Substitutions in a nanobody against a mechanosensitive ion channel

The target is a mechanosensitive ion channel from Roseomonas mucosa, and the sequence used here may represent just one of its domains. The modelled site comprises a helix near the N terminus, several strands and their neighbouring loops, and a proline-rich stretch near the C terminus.

Target sequence: MVEGPSLWSVLAETGAVDPAQPREQVRRVVLATGRDGCVAVLALGEIAPDFAGRPVLLALRMDGQALDPAALRLAVPGEVRGGRSVRDLARLEVLAPGEEPLPVPPGNAERH

Starting nanobody: EVQLVESGGGLVQAGGSLRLSCVASGISIRNGLLAWYRQPPGNERDWVATIILGITFYADSVKGRFTVSRDNAKNTLYLQMNSLEPEDTATYYCWDKLYNIWGQGTLVTVSS

Here is the predicted structure of the unmutated complex.
């Protein structure tokens, strides 16, 4: 059991995405970076309610237990492999074509 | 050079308020998970608050009294501390999760 706000709601409430601009939504990706250097990519249209609306969560509780508030995780449901459910979440970015992601510290990226 | 520098600590009477700042240089703190910790005299470092994007989490002991916020334009993390109690006396540190770096700390002393 995973509990927490949807990733879409977090991005919309913080202004990282514009809910009124579906043309811009379909052009964007979400990069989720974990402390171990793991990066998962989601098309914004996978989670946007006007498109696929997948219930991707920023997990705050798991199996009835509160997660360490400095070691949150992203929960991507309905996948055979867990590689996009980033644990130990450290950064979230929304990027359009031609934008560069923020750098990752050198030592972390090699842990994949 | 990558660093976090806290400021705003000092001596305050119980019931008073302080606002701590944590200025980052050499890295961007936008989109990342940042946290405040505190170390009371003679004790271990305790978690106080976390922010990722616009979502915030607080230790039970400070909930309702402390507010964490982030100003991306100034690359600065804030901790607004209200209704201070002598038990809040500690050195306060900010922490960036992705880079795993700490500031030097700023001392807060709350007198009864």
């Amino acid at each position: 059991m995973v509990e927490g706000p949807s990733l879409w709601s977090v991005l919309a409430e913080t202004g990282a995405v514009d809910p009124a601009q579906p043309r811009e939504q379909v052009r964007r990706v979400v990069l989720a970076t974990g402390r171990d250097g793991c990066v998962a990519v989601l098309a914004l249209g996978e989670i946007a309610p006007d498109f696929a609306g997948r219930p991707v969560l920023l997990a705050l509780r798991m199996d009835g237990q509160a997660l360490d508030p400095a070691a949150l995780r992203l929960a991507v449901p309905g996948e055979v492999r867990g590689g996009r459910s980033v644990r130990d979440l450290a950064r979230l970015e929304v990027l359009a074509p031609g934008e560069e992601p923020l750098p990752v510290p050198p030592g972390n990226a090699e842990r994949h | 050079e990558v660093q976090l520098v806290e400021s705003g600590g000092g001596l305050v009477q119980a019931g008073g308020s302080l606002r701590l700042s944590c200025v980052a240089s050499g890295i961007s703190i936008r989109n990342g998970l940042l946290a405040w910790y505190r170390q009371p005299p003679g004790n271990e470092r305790d978690w106080v608050a976390t922010i990722i994007l616009g979502i915030t989490f607080y230790a039970d002991s400070v909930k309702g009294r402390f507010t964490v916020s982030r100003d991306n334009a100034k690359n600065t993390l804030y901790l607004q501390m209200n209704s201070l109690e002598p038990e809040d006396t500690a050195t306060y540190y900010c922490w960036d999760k992705l880079y795993n770096i700490w500031g030097q700390g700023t001392l807060v002393t709350v007198s009864s």

Binding was never measured, and all structures and outcomes below are computed predictions. Each trial alters the template, meaning the best design so far, and is compared with it. Residues are numbered sequentially along each chain, not by an antibody scheme. Target residues are identified as such, and all others belong to the nanobody.

1. One would expect the variant with N31I and N100W to bind far more weakly than the template. In CDR1, N31 lies against target R91 and E93 and makes a backbone hydrogen bond with target L92, while N100 in CDR3 only grazes target R35. Both substitutions put hydrophobic bulk beside charged residues, which may be unfavorable. The variant has no reliable pose, however, and neither change can be blamed alone. The starting design remains the template.

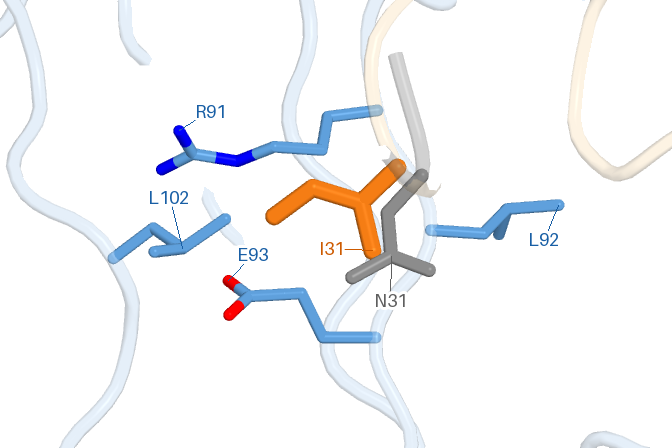
N31I laid onto the template's pose near target R91, L92 and E93, with the old side chain gray, the new one orange and target residues blue. Throughout, dashed lines are the polar contacts of just the one model drawn; the text counts only contacts that most of the models share.

2. The substitutions L33F, T50V, I52N and G54R together worsen predicted binding greatly. In the template, L33 rests on target L72 and A90, T50 hydrogen-bonds to the backbone of target P69, I52 meets target L89 and L92, and G54 just reaches target T14. The variant cannot be placed with confidence. Crowding at 33 or 54, loss of the hydroxyl at 50 and a polar amide among leucines at 52 are all possible causes. None of the changes is kept.

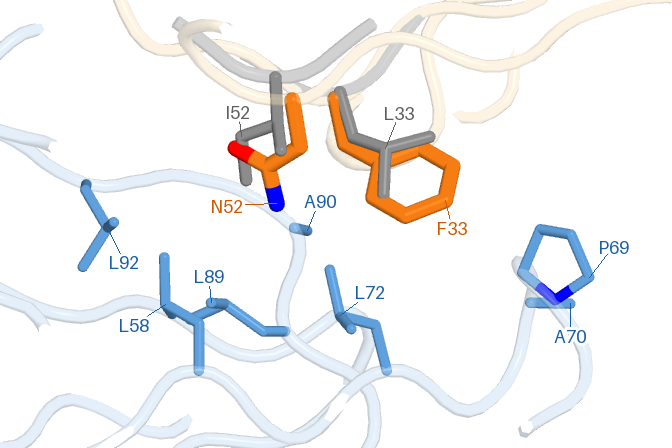
L33F and I52N with target L72, L89, A90 and L92.

3. With I52L and L98G, the predicted hold on the target loosens. L52 keeps isoleucine's contacts with target L89 and L92 and adds target L58. G98 retains a backbone hydrogen bond to target N108 but gives up leucine's packing against target A90, R91 and P105. Smaller gains elsewhere, such as S28 reaching target L102, do not appear to compensate. The missing side chain at 98 is the likelier cause, although it is not tested alone, and the template stands.

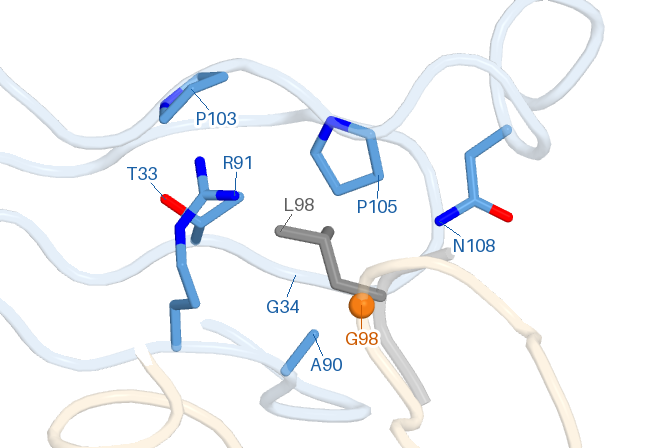
L98G with target A90, R91, P105 and N108.

4. Combining I52W, W95M, K97A and N100W brings a probable severe impairment. In the template, K97 forms a salt bridge with target D88, hydrogen-bonds to the backbone of target A70 and lies along target R35, L89 and A90. Alanine can make neither polar interaction, and tryptophan may be too large for the place I52 fills. W95 and N100 have only marginal contacts to lose. No dependable pose emerges to distinguish these effects, and the variant is dropped.

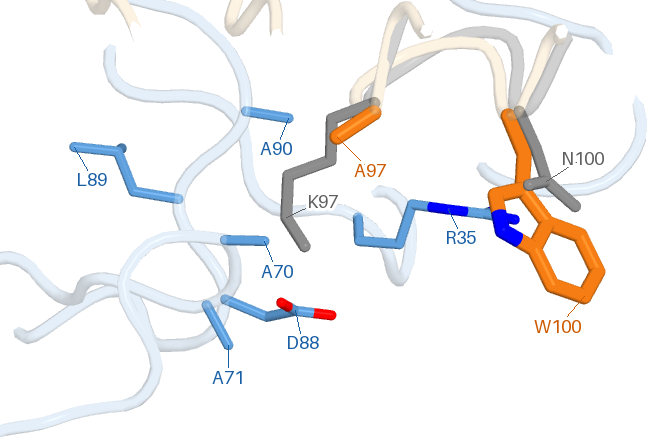
K97A and N100W laid onto the template's pose near target R35, A70 and D88.

5. One would expect the I55T variant to bind more tightly than the template. Threonine is branched like isoleucine but smaller and more polar, and it touches the same helix residue, target V10. The contact changes occur elsewhere: K97 gains a hydrogen bond to the backbone of target L89, while T50 parts from target P69. A small shift of the whole nanobody may be responsible, since the local contact does not explain the gain. I55T enters the template.

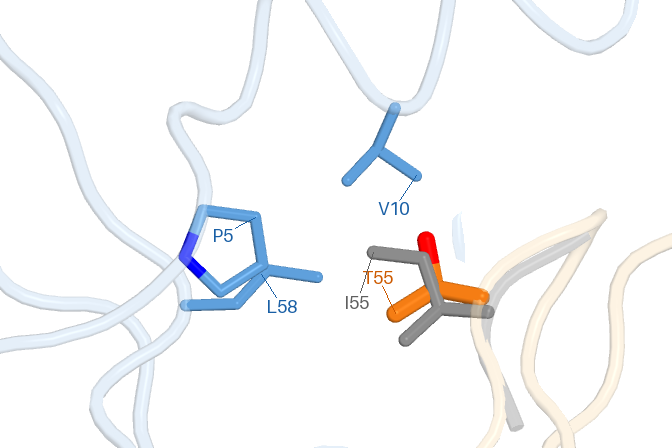
I55T with target P5, V10 and L58.

6. For G54S with K97N, predicted binding improves. Where glycine hardly met target T14, S54 packs against it and hydrogen-bonds through both backbone and side chain. N97 gives up the salt bridge to target D88, but keeps hydrogen bonds to the backbone of target A70 and L89 and adds one to target R35. T50 also recovers its bond to target P69. A neutral amide may sit more comfortably than lysine beside a positive arginine, though the serine could equally account for the gain. Both substitutions are carried forward.

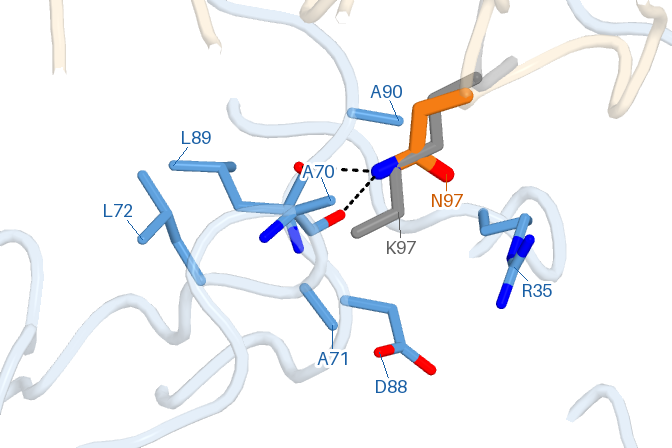
K97N with target R35, A70, D88 and L89.

7. With N97F, the nanobody's predicted grip loosens sharply. The amide of N97 hydrogen-bonds to target R35 and to the backbone of target A70 and L89. A phenyl ring takes more room and offers these polar groups no partner, which may be why the variant finds no convincing pose. Asparagine stays.

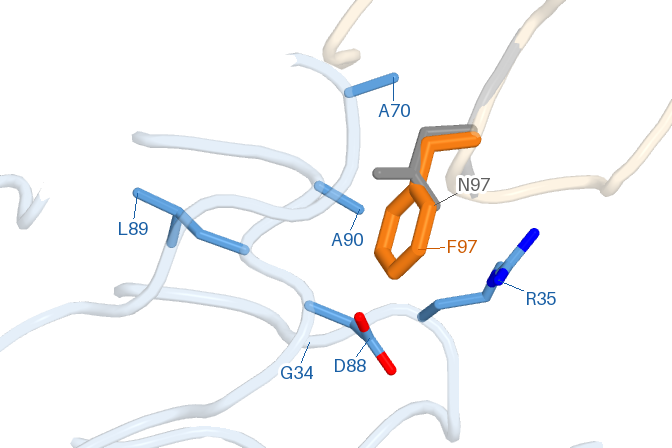
N97F laid onto the template's pose near target R35, A70 and L89.

8. The substitution N97Y is a probable large impairment. Tyrosine can form hydrogen bonds, but its hydroxyl lies at the far end of a rigid ring, presumably ill placed to meet the target backbone as asparagine does. Again the pose is uncertain. Together, the phenylalanine and tyrosine results suggest that this position needs a slender side chain as well as a polar one. The template is unchanged.

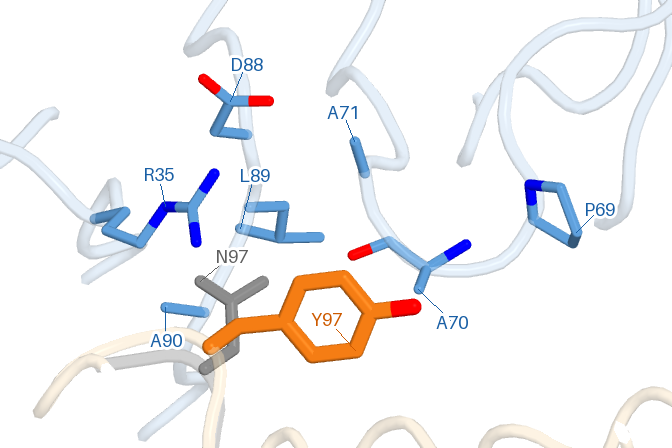
N97Y laid onto the template's pose near target R35, A70 and L89.

9. One would expect the L33N variant to bind much more weakly than the template. Asparagine preserves the backbone hydrogen bond and packing with target A90, and even adds a hydrogen bond to the backbone of target L89. Contact with target L72 disappears, as does the bond from T50 to target P69. A plausible reading is that the new bond does not repay the cost of stripping water from an amide in a largely nonpolar spot. Leucine is retained.

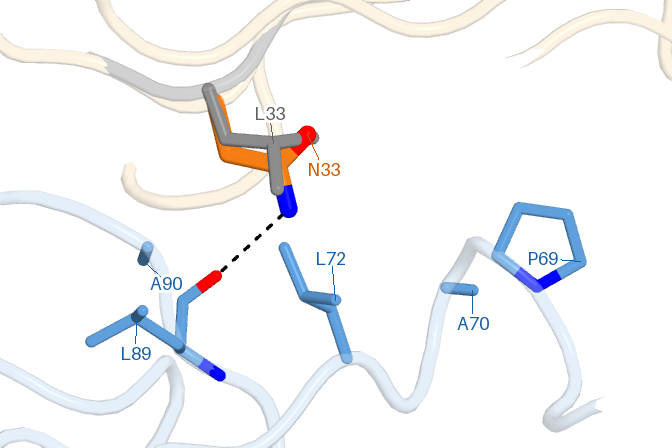
L33N with target L72, L89 and A90.

10. When F57Y, W95L, L98F and Y99S are made together, predicted binding worsens greatly. In the template, F57 lies on target L60 and L72, W95 on target R35, L98 on target A90, R91 and P105, and Y99 on target P105. The changes add a hydroxyl beside leucines, enlarge position 98 and remove rings at 95 and 99. Any of these could disturb the fit, and without a trustworthy pose the cause remains open. All are discarded.

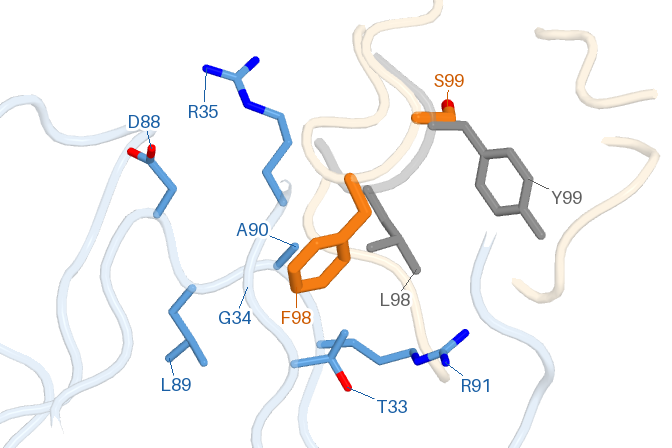
L98F and Y99S laid onto the template's pose near target R35, A90 and R91.

11. With F57L, the predicted hold on the target tightens. Leucine keeps the ring's contacts with target L60 and L72 and also reaches target P69. Its neighbours adjust: S54 gains a hydrogen bond to target E13 while losing its packing on target T14, and T55 moves from target V10 to target L58 and L60. N97 no longer packs against target R35. The smaller, more flexible side chain seems to let CDR2 settle better on this hydrophobic patch. F57L joins the template.

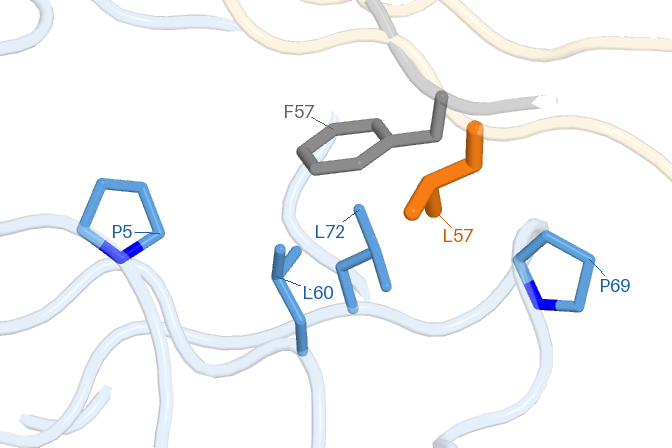
F57L with target L60, P69 and L72.

12. The reversion T55I is probably neutral for binding. Threonine touches target L58 and L60, whereas isoleucine touches target P5, V10 and L60, and I52 loses contact with target L92. These exchanges may simply cancel. The advantage of threonine in trial 5 thus appears to depend on the surrounding residues, which have since changed. The template keeps T55.

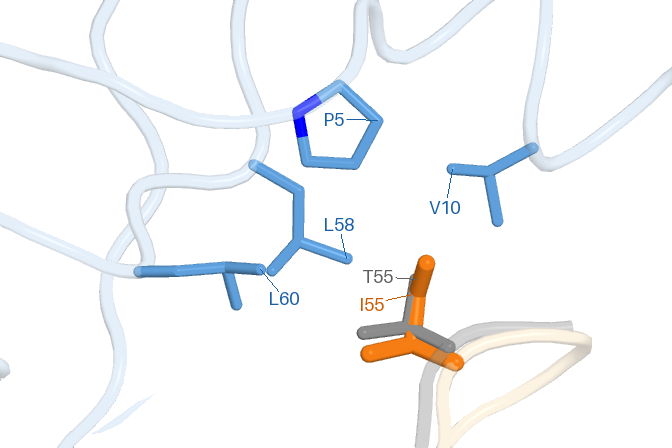
T55I with target P5, V10, L58 and L60.

13. One would expect the variant with N31S, G32A, T55I and N97Q to bind more tightly than the template. By this stage N97 packs only on target A90 and bonds only to the backbone of target L89. Glutamine, longer by a methylene group, keeps these contacts, adds hydrogen bonds to the backbone of target A70 and D88, and packs against target R35 and A70. S31 preserves the backbone pairing with target L92 but leaves target R91, A32 stays as peripheral as glycine, and I55 returns to target P5 and V10.

L33 loses target L72 here, so that loss alone is unlikely to explain trial 9. Glutamine's reach is an attractive reason for the gain, but no variant isolates it. All four substitutions pass into the template.

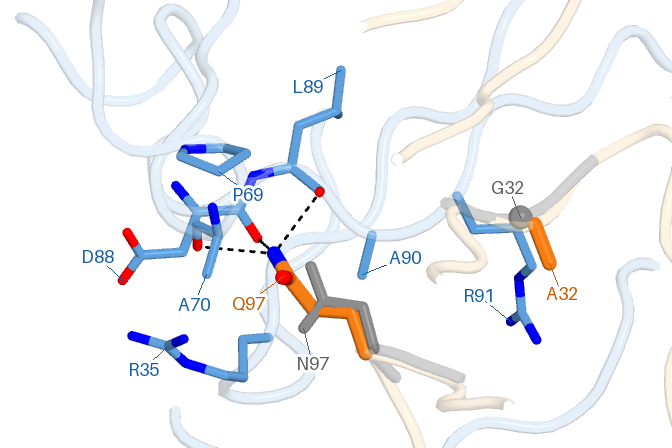
N97Q and G32A with target R35, A70, D88, L89, A90 and R91.

14. For the combination S31N, L57E, Q97F and L98G, predicted binding is far worse. S31N restores a residue tolerated earlier. L57E brings a charge to target L60 and L72, Q97F removes the amide that bonds to the target backbone, and L98G deletes a side chain now touching target T33, R35, A90, R91 and P105. No reliable pose is obtained. Phenylalanine at 97 was damaging by itself in trial 7 and may suffice here, so little can be concluded about the others. The template stands.

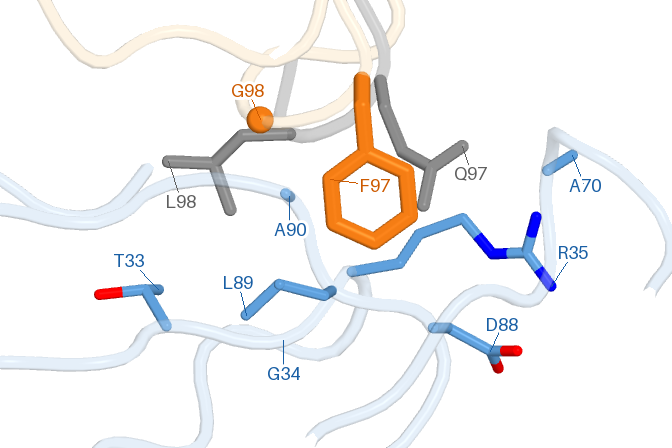
Q97F and L98G laid onto the template's pose near target T33, R35, A70 and A90.

15. With A32V and L33V, the predicted hold loosens markedly. V32 gains packing on target R91, V33 keeps leucine's backbone bond and packing with target A90, and I55 reaches target L58. Meanwhile L98 draws away from target T33 and R35. These modest changes do not readily explain so large a decline, though adjacent valines, both branched close to the backbone, might strain CDR1. Neither substitution is kept.

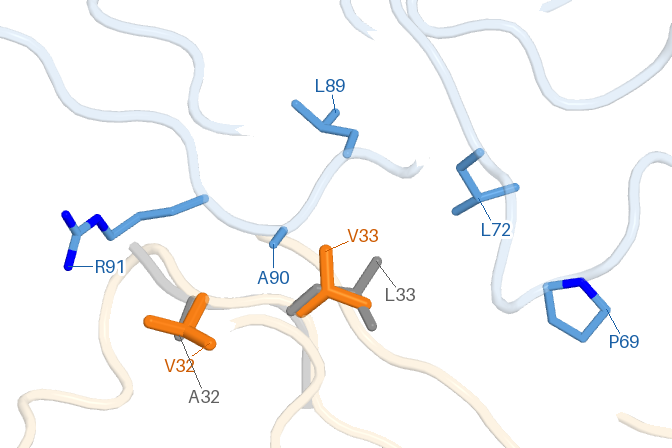
L33V and A32V with target L89, A90 and R91.

16. The substitution Y99W probably leaves binding much as it is. Tyrosine lies on target P105 and hydrogen-bonds to the backbone of target P103. Tryptophan forfeits that bond but spreads across target P103, V104 and P105. Broader packing apparently balances the lost polar contact, and Y99 stays.

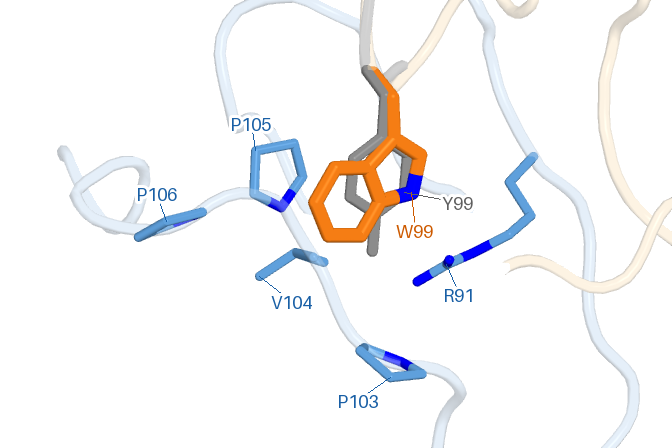
Y99W with target P103, V104 and P105.

The best design overall comes from trial 13. It differs from the start by N31S, G32A, G54S, F57L and K97Q, with position 55 back at isoleucine. Its interface is modelled with confidence, and it is predicted to bind far better than the starting nanobody.

Final nanobody: EVQLVESGGGLVQAGGSLRLSCVASGISIRSALLAWYRQPPGNERDWVATIILSITLYADSVKGRFTVSRDNAKNTLYLQMNSLEPEDTATYYCWDQLYNIWGQGTLVTVSS

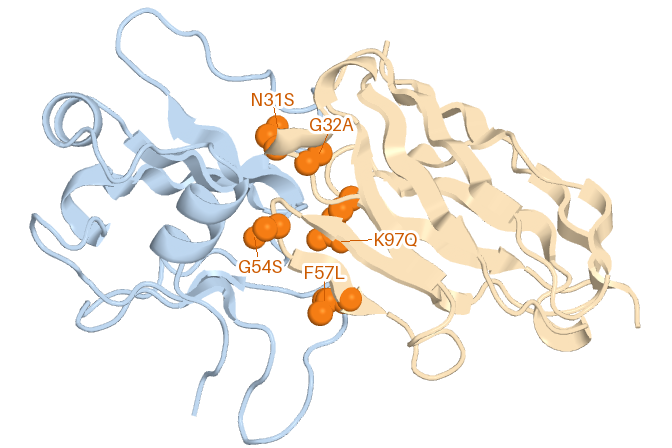
The final complex, with the target pale blue, the nanobody pale orange and side chains that differ from the start shown as orange spheres.

For this target, the predictions favor a CDR1 that pairs through its backbone at positions 31 and 33 with target L92 and A90, with leucine at 33. In CDR2 they favor aliphatic side chains at 52, 53 and 57 against target V10, L60, L72, L89 and L92, with leucine preferred to phenylalanine at 57. A serine at 54 can hydrogen-bond to the target helix, and 55 accepts threonine or isoleucine. Framework W47 rests on target P69.

In CDR3, the favored designs place a slender polar residue at 97, where glutamine reaches the backbone of target A70, D88 and L89 without needing a salt bridge. They keep leucine at 98 against target A90, R91 and P105, and either tyrosine or tryptophan at 99 on the target's prolines. The clearest things to avoid are an aromatic ring at 97 and asparagine at 33. Glycine at 98, paired valines at 32 and 33, and tryptophan at 100 also fare poorly in the predictions, but are seen only in combination.